The target is a polyketide cyclase/dehydrase.

Target sequence: MAGTTVVERTERIAATPEELQRRLADLPGWIDWSPWEGLDPDLHREYSGEPGTVGSSYAWSGNRKAGAGRMEVTAVDPDGVGIALDFTKPFRSTNAIRFVLTPEGDGTRVIWRMEGPRTLMTRLFNVEKLVGPDFEKGLRQLKQVVEG

Starting minibinder: SENYSDDEFQEAADVYFDQAEALIKGEKDDSPNAVKSLEALLRAVNKLFANRPEFLAEFERRLAALQ

Co-folded model of the target and the binder:
Amino acid sequence: MAGTTVVERTERIAATPEELQRRLADLPGWIDWSPWEGLDPDLHREYSGEPGTVGSSYAWSGNRKAGAGRMEVTAVDPDGVGIALDFTKPFRSTNAIRFVLTPEGDGTRVIWRMEGPRTLMTRLFNVEKLVGPDFEKGLRQLKQVVEG
Amino acid sequence: SENYSDDEFQEAADVYFDQAEALIKGEKDDSPNAVKSLEALLRAVNKLFANRPEFLAEFERRLAALQ
């Protein structure tokens, strides 16, 4: 039986789904809120494609803490943003990210969900313990940027 | 129990070896998935390869070559 690793975190942000969609699909703009910023002062970054559109991408390579990987926007629609997230260091993993944007009162409920195949490496390193706190931090920082 | 491929075991071995090399050389590694001591790393490796003596033997050979 093939298993799936799932990490999911939620935050309410006082902004429209449309504004959040634009920010989430804008990969260069992640530098303002991403939980992974600041891990390597010499991080190598490469951006491709038109920010905010399907097919736009971001690749990074850094120190042991920052690792290496790539993101590509796979969907931009009224209720969310899809992103392929592939790591190559410290170990290879393939993941699908979905941000789900649901109106809630005068704000938006944002779900940051990641799914990927369960592998030996994901079991050895307990991906939820590794990644979940990052999602919480990232959502809090996104909230601060948008609401502040 | 679950079966993992030789490629998966080899990837795990390579990751642990990279961490072992950093520990032996005294390199700082504060990544969230870093093992904090060579002793803890060797316990994890022995457990991982408990039924795979060929991977354990090769890991130990590679580690000895760092001396």

All structures and binding outcomes here are computed predictions, with no experiment behind them.

## Step 1: E2Q

E2Q left predicted affinity essentially unchanged. Binder Glu2, in the N-terminal loop, had no steady partner, whereas glutamine made a hydrogen bond to target Arg123. Such a bond may gain little over bonding to water. The starting design remained the reference, the best so far.

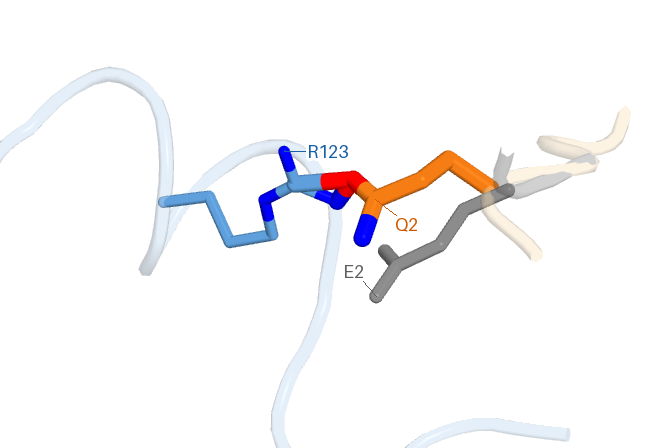
E2Q beside target Arg123, with the old side chain in gray, the new one in orange and the target residue in blue. Here and below, any dashes link polar atoms that lie close in one sampled model; some don't hold up in repeat predictions, and the text doesn't count them.

## Step 2: A12E

With A12E, the design was predicted to bind worse. Ala12, in the binder's first helix, had only grazed target Leu120, Met121 and Leu124, and the variant could not be placed with confidence. A larger, charged side chain probably fitted poorly among these hydrophobic neighbours.

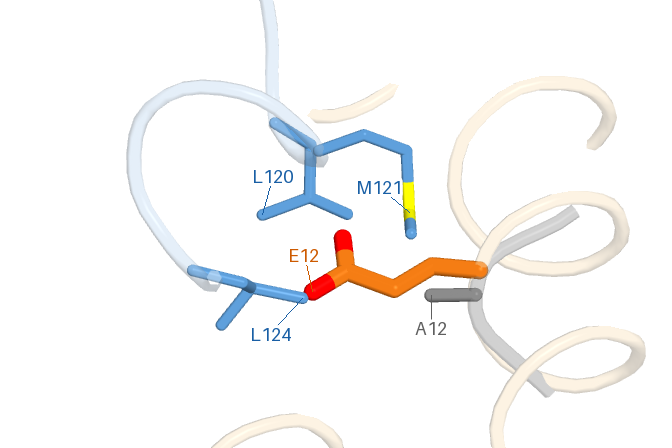
A12E laid onto the reference pose, with target Leu120, Met121 and Leu124.

## Step 3: V15D

V15D lowered predicted affinity. Binder Val15, a turn further along the helix, had packed against target Phe91, Met121 and Phe125. No reliable pose emerged with aspartate, plausibly because burying a carboxylate there would strip away its water without supplying a polar partner.

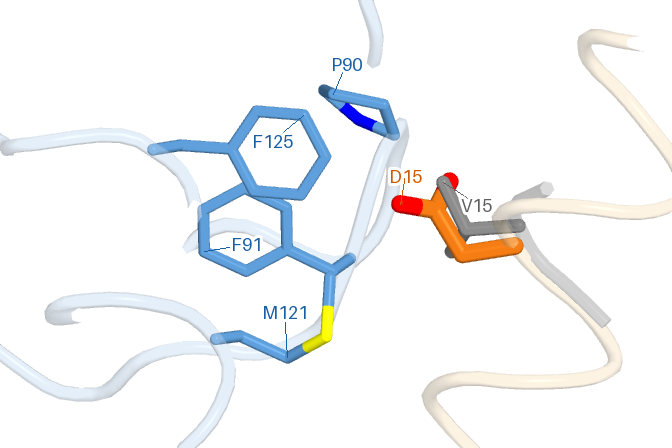
V15D superimposed on the reference pose, with target Pro90, Phe91, Met121 and Phe125.

## Step 4: F9Q

Predicted affinity was lower with F9Q. Phe9 of the binder's first helix had rested on target Leu120, and the glutamine variant had no well-defined binding mode. The polar amide was presumably a poor substitute for the ring's broad nonpolar surface.

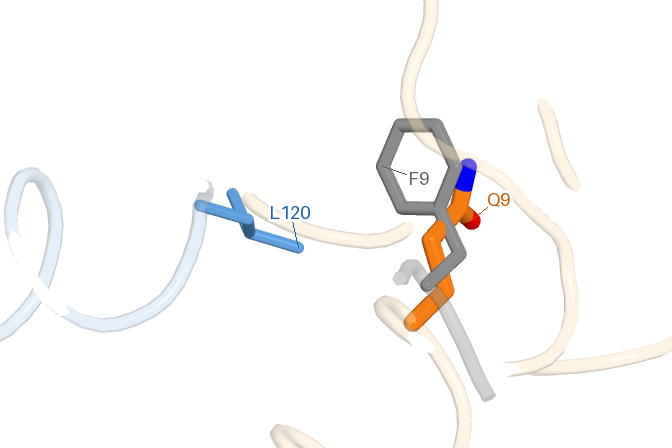
F9Q next to target Leu120.

## Step 5: Y16L

The Y16L variant was predicted to bind worse. Binder Tyr16, also in the first helix, had merely brushed target Leu124, yet leucine left the binder's placement uncertain. So light a contact does not readily explain the loss.

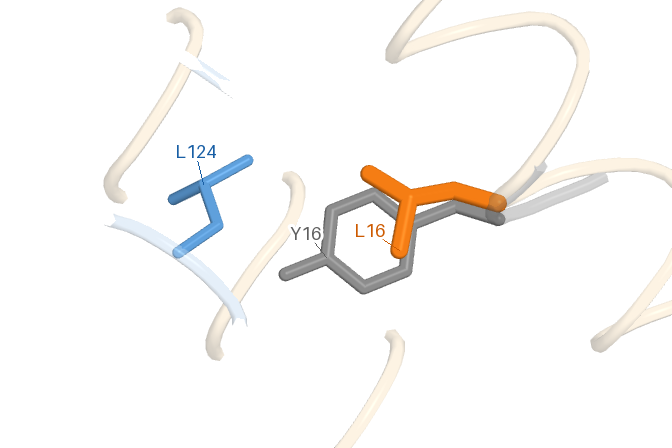
Y16L laid onto the reference pose, with target Leu124.

## Step 6: N33E

N33E gave lower predicted affinity. Asn33, in the loop after the binder's first helix, had lain against target Phe125 and Leu130, while the variant found no convincing pose. That hydrophobic surface may tolerate a compact, neutral amide more easily than a longer, charged side chain.

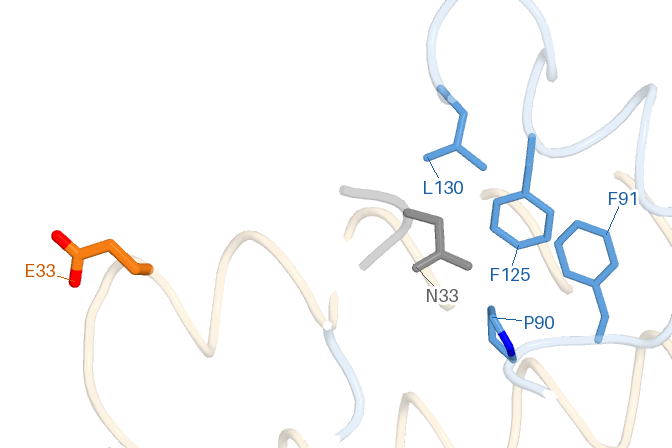
N33E overlaid on the reference pose, with target Pro90, Phe91, Phe125 and Leu130.

## Step 7: A22W

Binding was predicted to be worse with A22W. Ala22, late in the binder's first helix, had made only glancing contact with target Arg64. Tryptophan can stack on arginine, but no dependable pose resulted, perhaps because there was too little room for the indole.

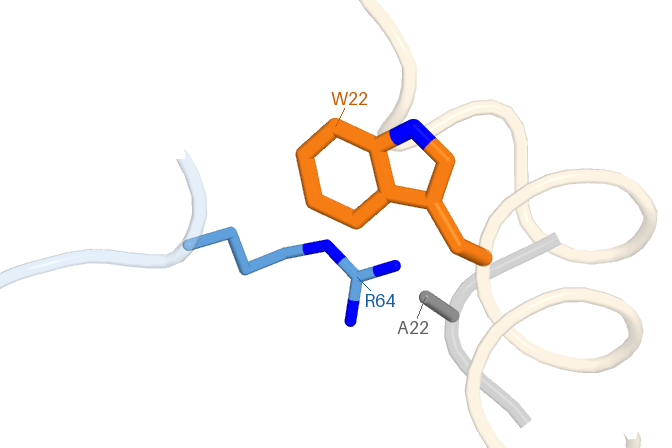
A22W near target Arg64.

## Step 8: Y4R

Y4R reduced predicted affinity. In the binder's N-terminal loop, Tyr4 had both packed against target Leu120 and hydrogen-bonded to Arg123. With arginine the arrangement of the complex was uncertain. Losing the ring and bringing two positive charges together could each have contributed.

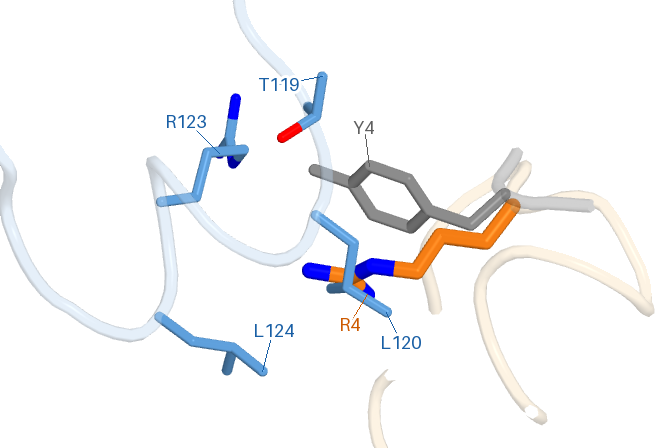
Y4R laid onto the reference pose, with target Thr119, Leu120, Arg123 and Leu124.

## Step 9: V15F

V15F was predicted to bind better and became the reference. Binder Val15 had contacted target Phe91, Met121 and Phe125; the new ring lay against Met121 and Phe125, and binder Tyr4 gained packing with target Thr119. Position 15 acquired no new partner, so the benefit may have come from an aromatic face covering the patch more fully, or from a small shift in how the binder sat.

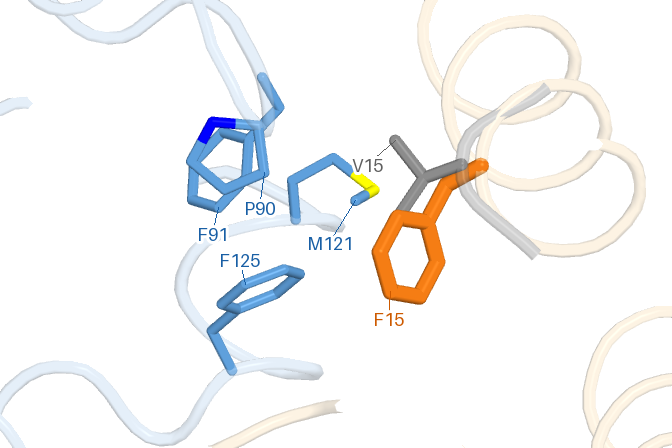
V15F among target Pro90, Phe91, Met121 and Phe125.

## Step 10: E8W

Predicted affinity was much lower with E8W. In the reference, Glu8 of the binder's first helix packed against target Leu120 and hydrogen-bonded to its backbone. The variant could not be positioned reliably. Tryptophan cannot accept a hydrogen bond as a carboxylate does, and its bulk may also have crowded the site.

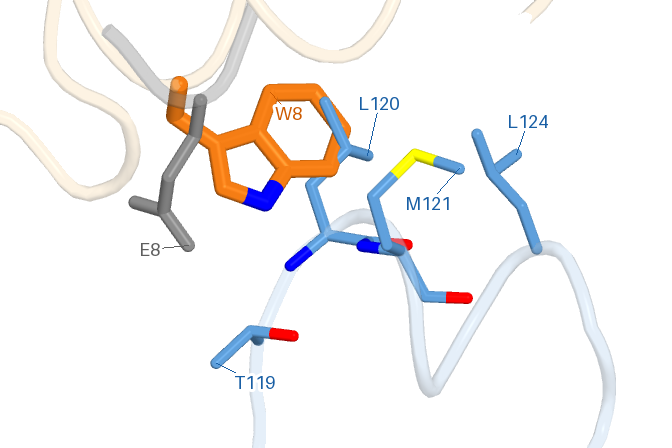
E8W superimposed on the reference pose, with target Thr119, Leu120, Met121 and Leu124.

## Step 11: E8Q

The E8Q variant was predicted to bind worse. Glutamine has nearly the shape of binder Glu8, yet it yielded no trustworthy pose. This suggests that the bond to the backbone of target Leu120 benefited from a charged acceptor.

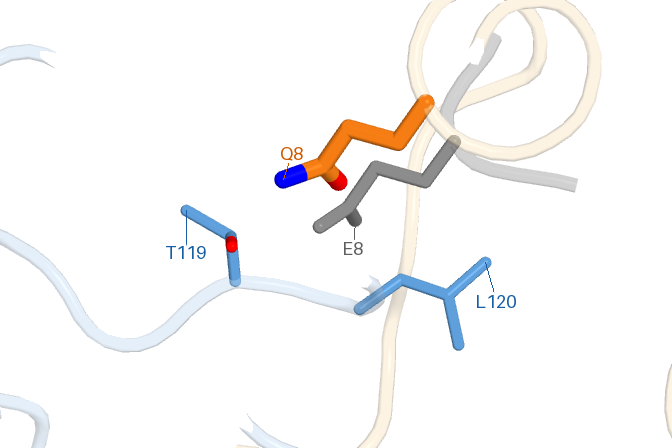
E8Q beside target Thr119 and Leu120.

## Step 12: E8D

E8D lowered predicted affinity. Binder Asp8 still touched target Leu120, but the backbone hydrogen bond was gone. Aspartate keeps the charge and is one methylene shorter, so reach apparently mattered too. The reference kept Glu8.

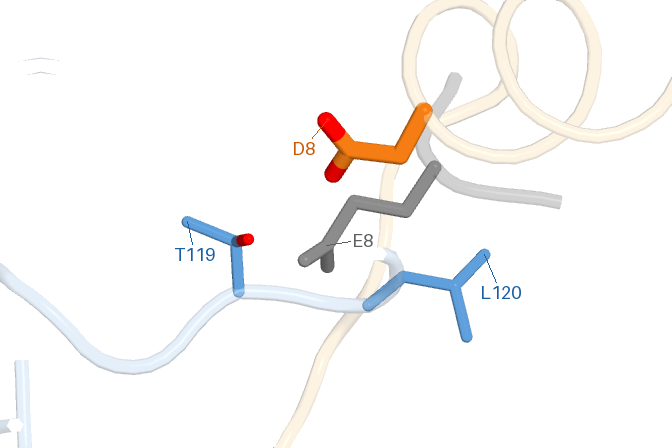
E8D beside target Thr119 and Leu120.

## Step 13: L48I

Predicted affinity was higher with L48I, which joined V15F in the reference. Leu48, in the binder's second helix, had been leaning on target Leu120, whereas isoleucine met Leu124 instead. The two side chains are similarly hydrophobic, so branching closer to the backbone probably gave a better fit.

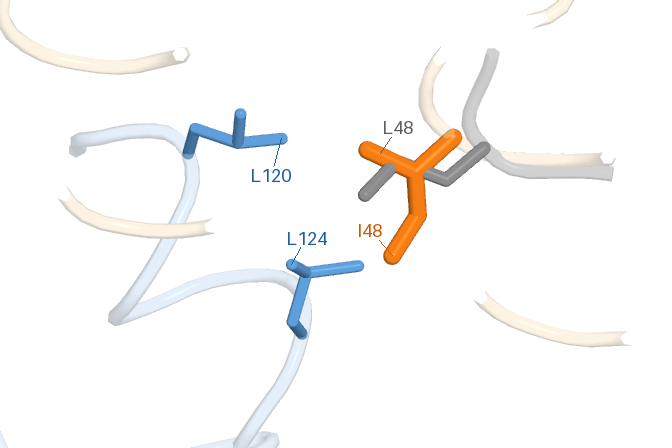
L48I with target Leu120 and Leu124.

## Step 14: E11N

With E11N the design was predicted to bind far better, and the change was added to the reference. Glu11, in the binder's first helix, had packed against target Phe91 and Met121 and hydrogen-bonded to the backbone of Arg92. Asparagine kept that bond and packed against Arg92 itself.

Elsewhere, binder Asp7 gained a backbone hydrogen bond and a salt bridge with target Arg92, and binder Tyr4 settled against target Arg123. Binder Asp18 and Asp29 lost salt bridges to target Arg64, and binder Ser31 lost its packing with target Lys65. Removing a charge from the hydrophobic patch while engaging Arg92 more closely seems to have outweighed those losses.

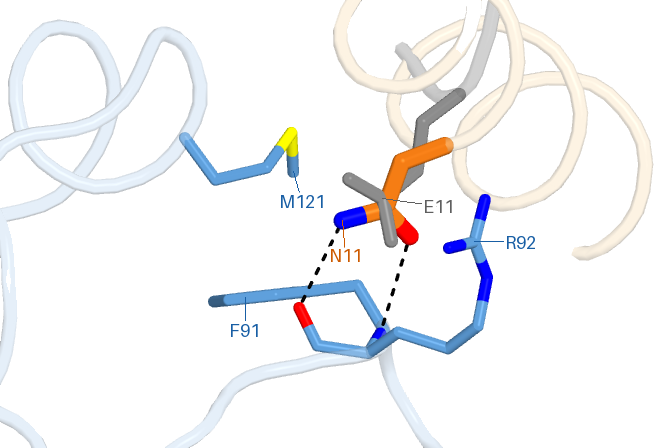
E11N with target Phe91, Arg92 and Met121.

## Step 15: E2Q

On the new reference, E2Q made no appreciable difference to predicted affinity and was not kept. Binder Glu2 by now formed a salt bridge with target Arg123, while glutamine had no lasting contact. The bridge apparently contributed little.

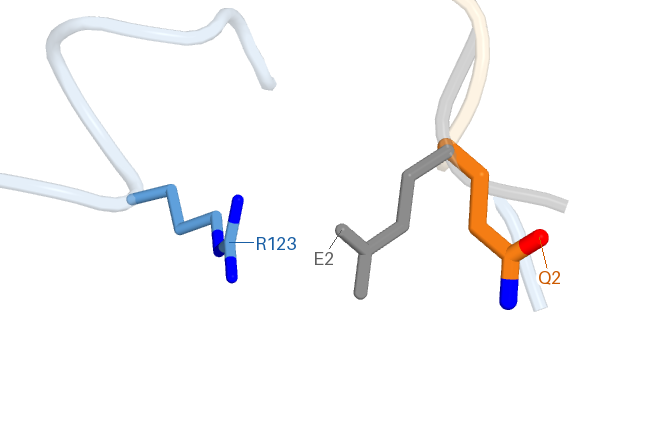
E2Q near target Arg123.

## Step 16: E2D

E2D was predicted to bind about as well as the reference, which stayed in place. Binder Asp2 lacked the glutamate's bridge to target Arg123 and found no other steady partner, and the bridge from binder Asp30 to target Lys65 also disappeared. Both pairs may have been weak, as surface salt bridges often are.

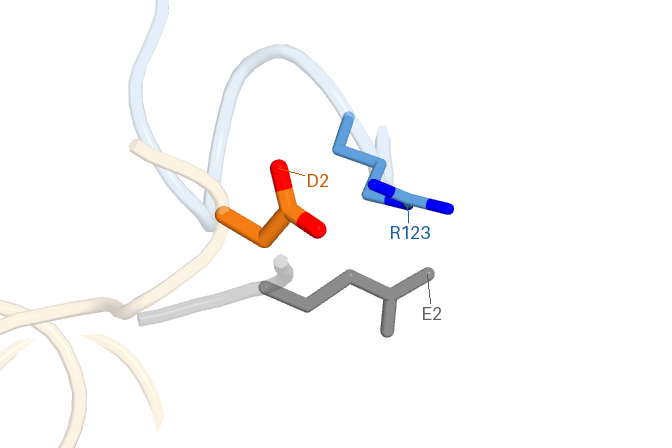
E2D near target Arg123.

## Step 17: F15L

F15L sharply lowered predicted affinity. In the reference, binder Phe15 now packed against target Pro90, Phe91, Met121 and Phe125, and leucine reached the same residues. However, binder Glu27 lost its salt bridge to target Arg64, and binder Asn33 its packing with target Pro90. The partners of position 15 alone do not explain the drop; the broader, flat ring may have filled the site better and helped seat the nearby binder loop.

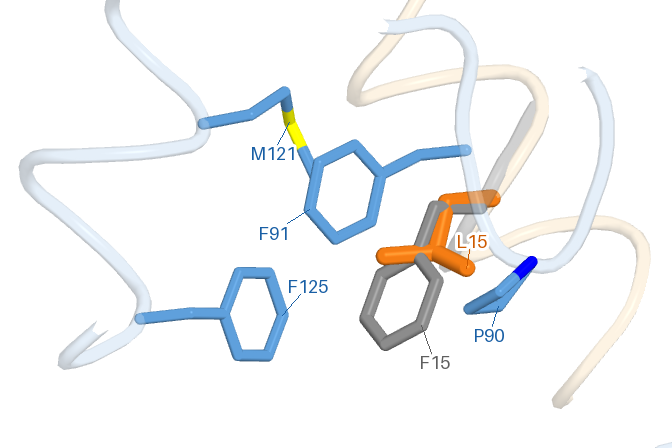
F15L among target Pro90, Phe91, Met121 and Phe125.

## The final design

The best design combined V15F+L48I+E11N. It was predicted to bind far better than the starting minibinder, with a confidently modelled interface.

Final sequence: SENYSDDEFQNAADFYFDQAEALIKGEKDDSPNAVKSLEALLRAVNKIFANRPEFLAEFERRLAALQ

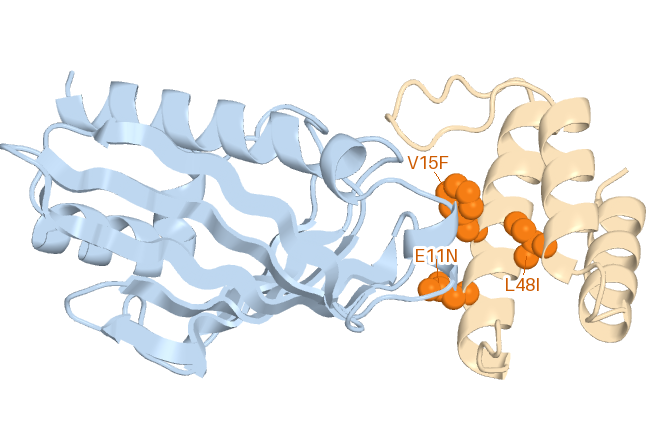
The whole final complex, with the target in pale blue, the binder in pale orange and the side chains changed by V15F+L48I+E11N as orange spheres.

## What this target wants

The predictions favor hydrophobic packing on two neighbouring target surfaces. The patch formed by Pro90, Phe91, Met121 and Phe125 preferred phenylalanine at binder position 15 over smaller aliphatic side chains, with the binder's neutral Asn33 alongside. Target Leu120 and Leu124 were best served by the binder's aromatic Tyr4 and Phe9 and its branched Ile48.

They also favor well-placed hydrogen bonds to the target backbone. Binder position 8 appeared to need both the length and the charge of glutamate to bond to target Leu120, while position 11 did better with a short, neutral asparagine against target Arg92. Polar contacts from binder position 2 mattered little.

The models argue against adding charge beside the hydrophobic surfaces at binder positions 4, 12, 15 and 33, putting a bulky ring at position 22, or giving up the aromatic residues at positions 4, 9, 15 and 16.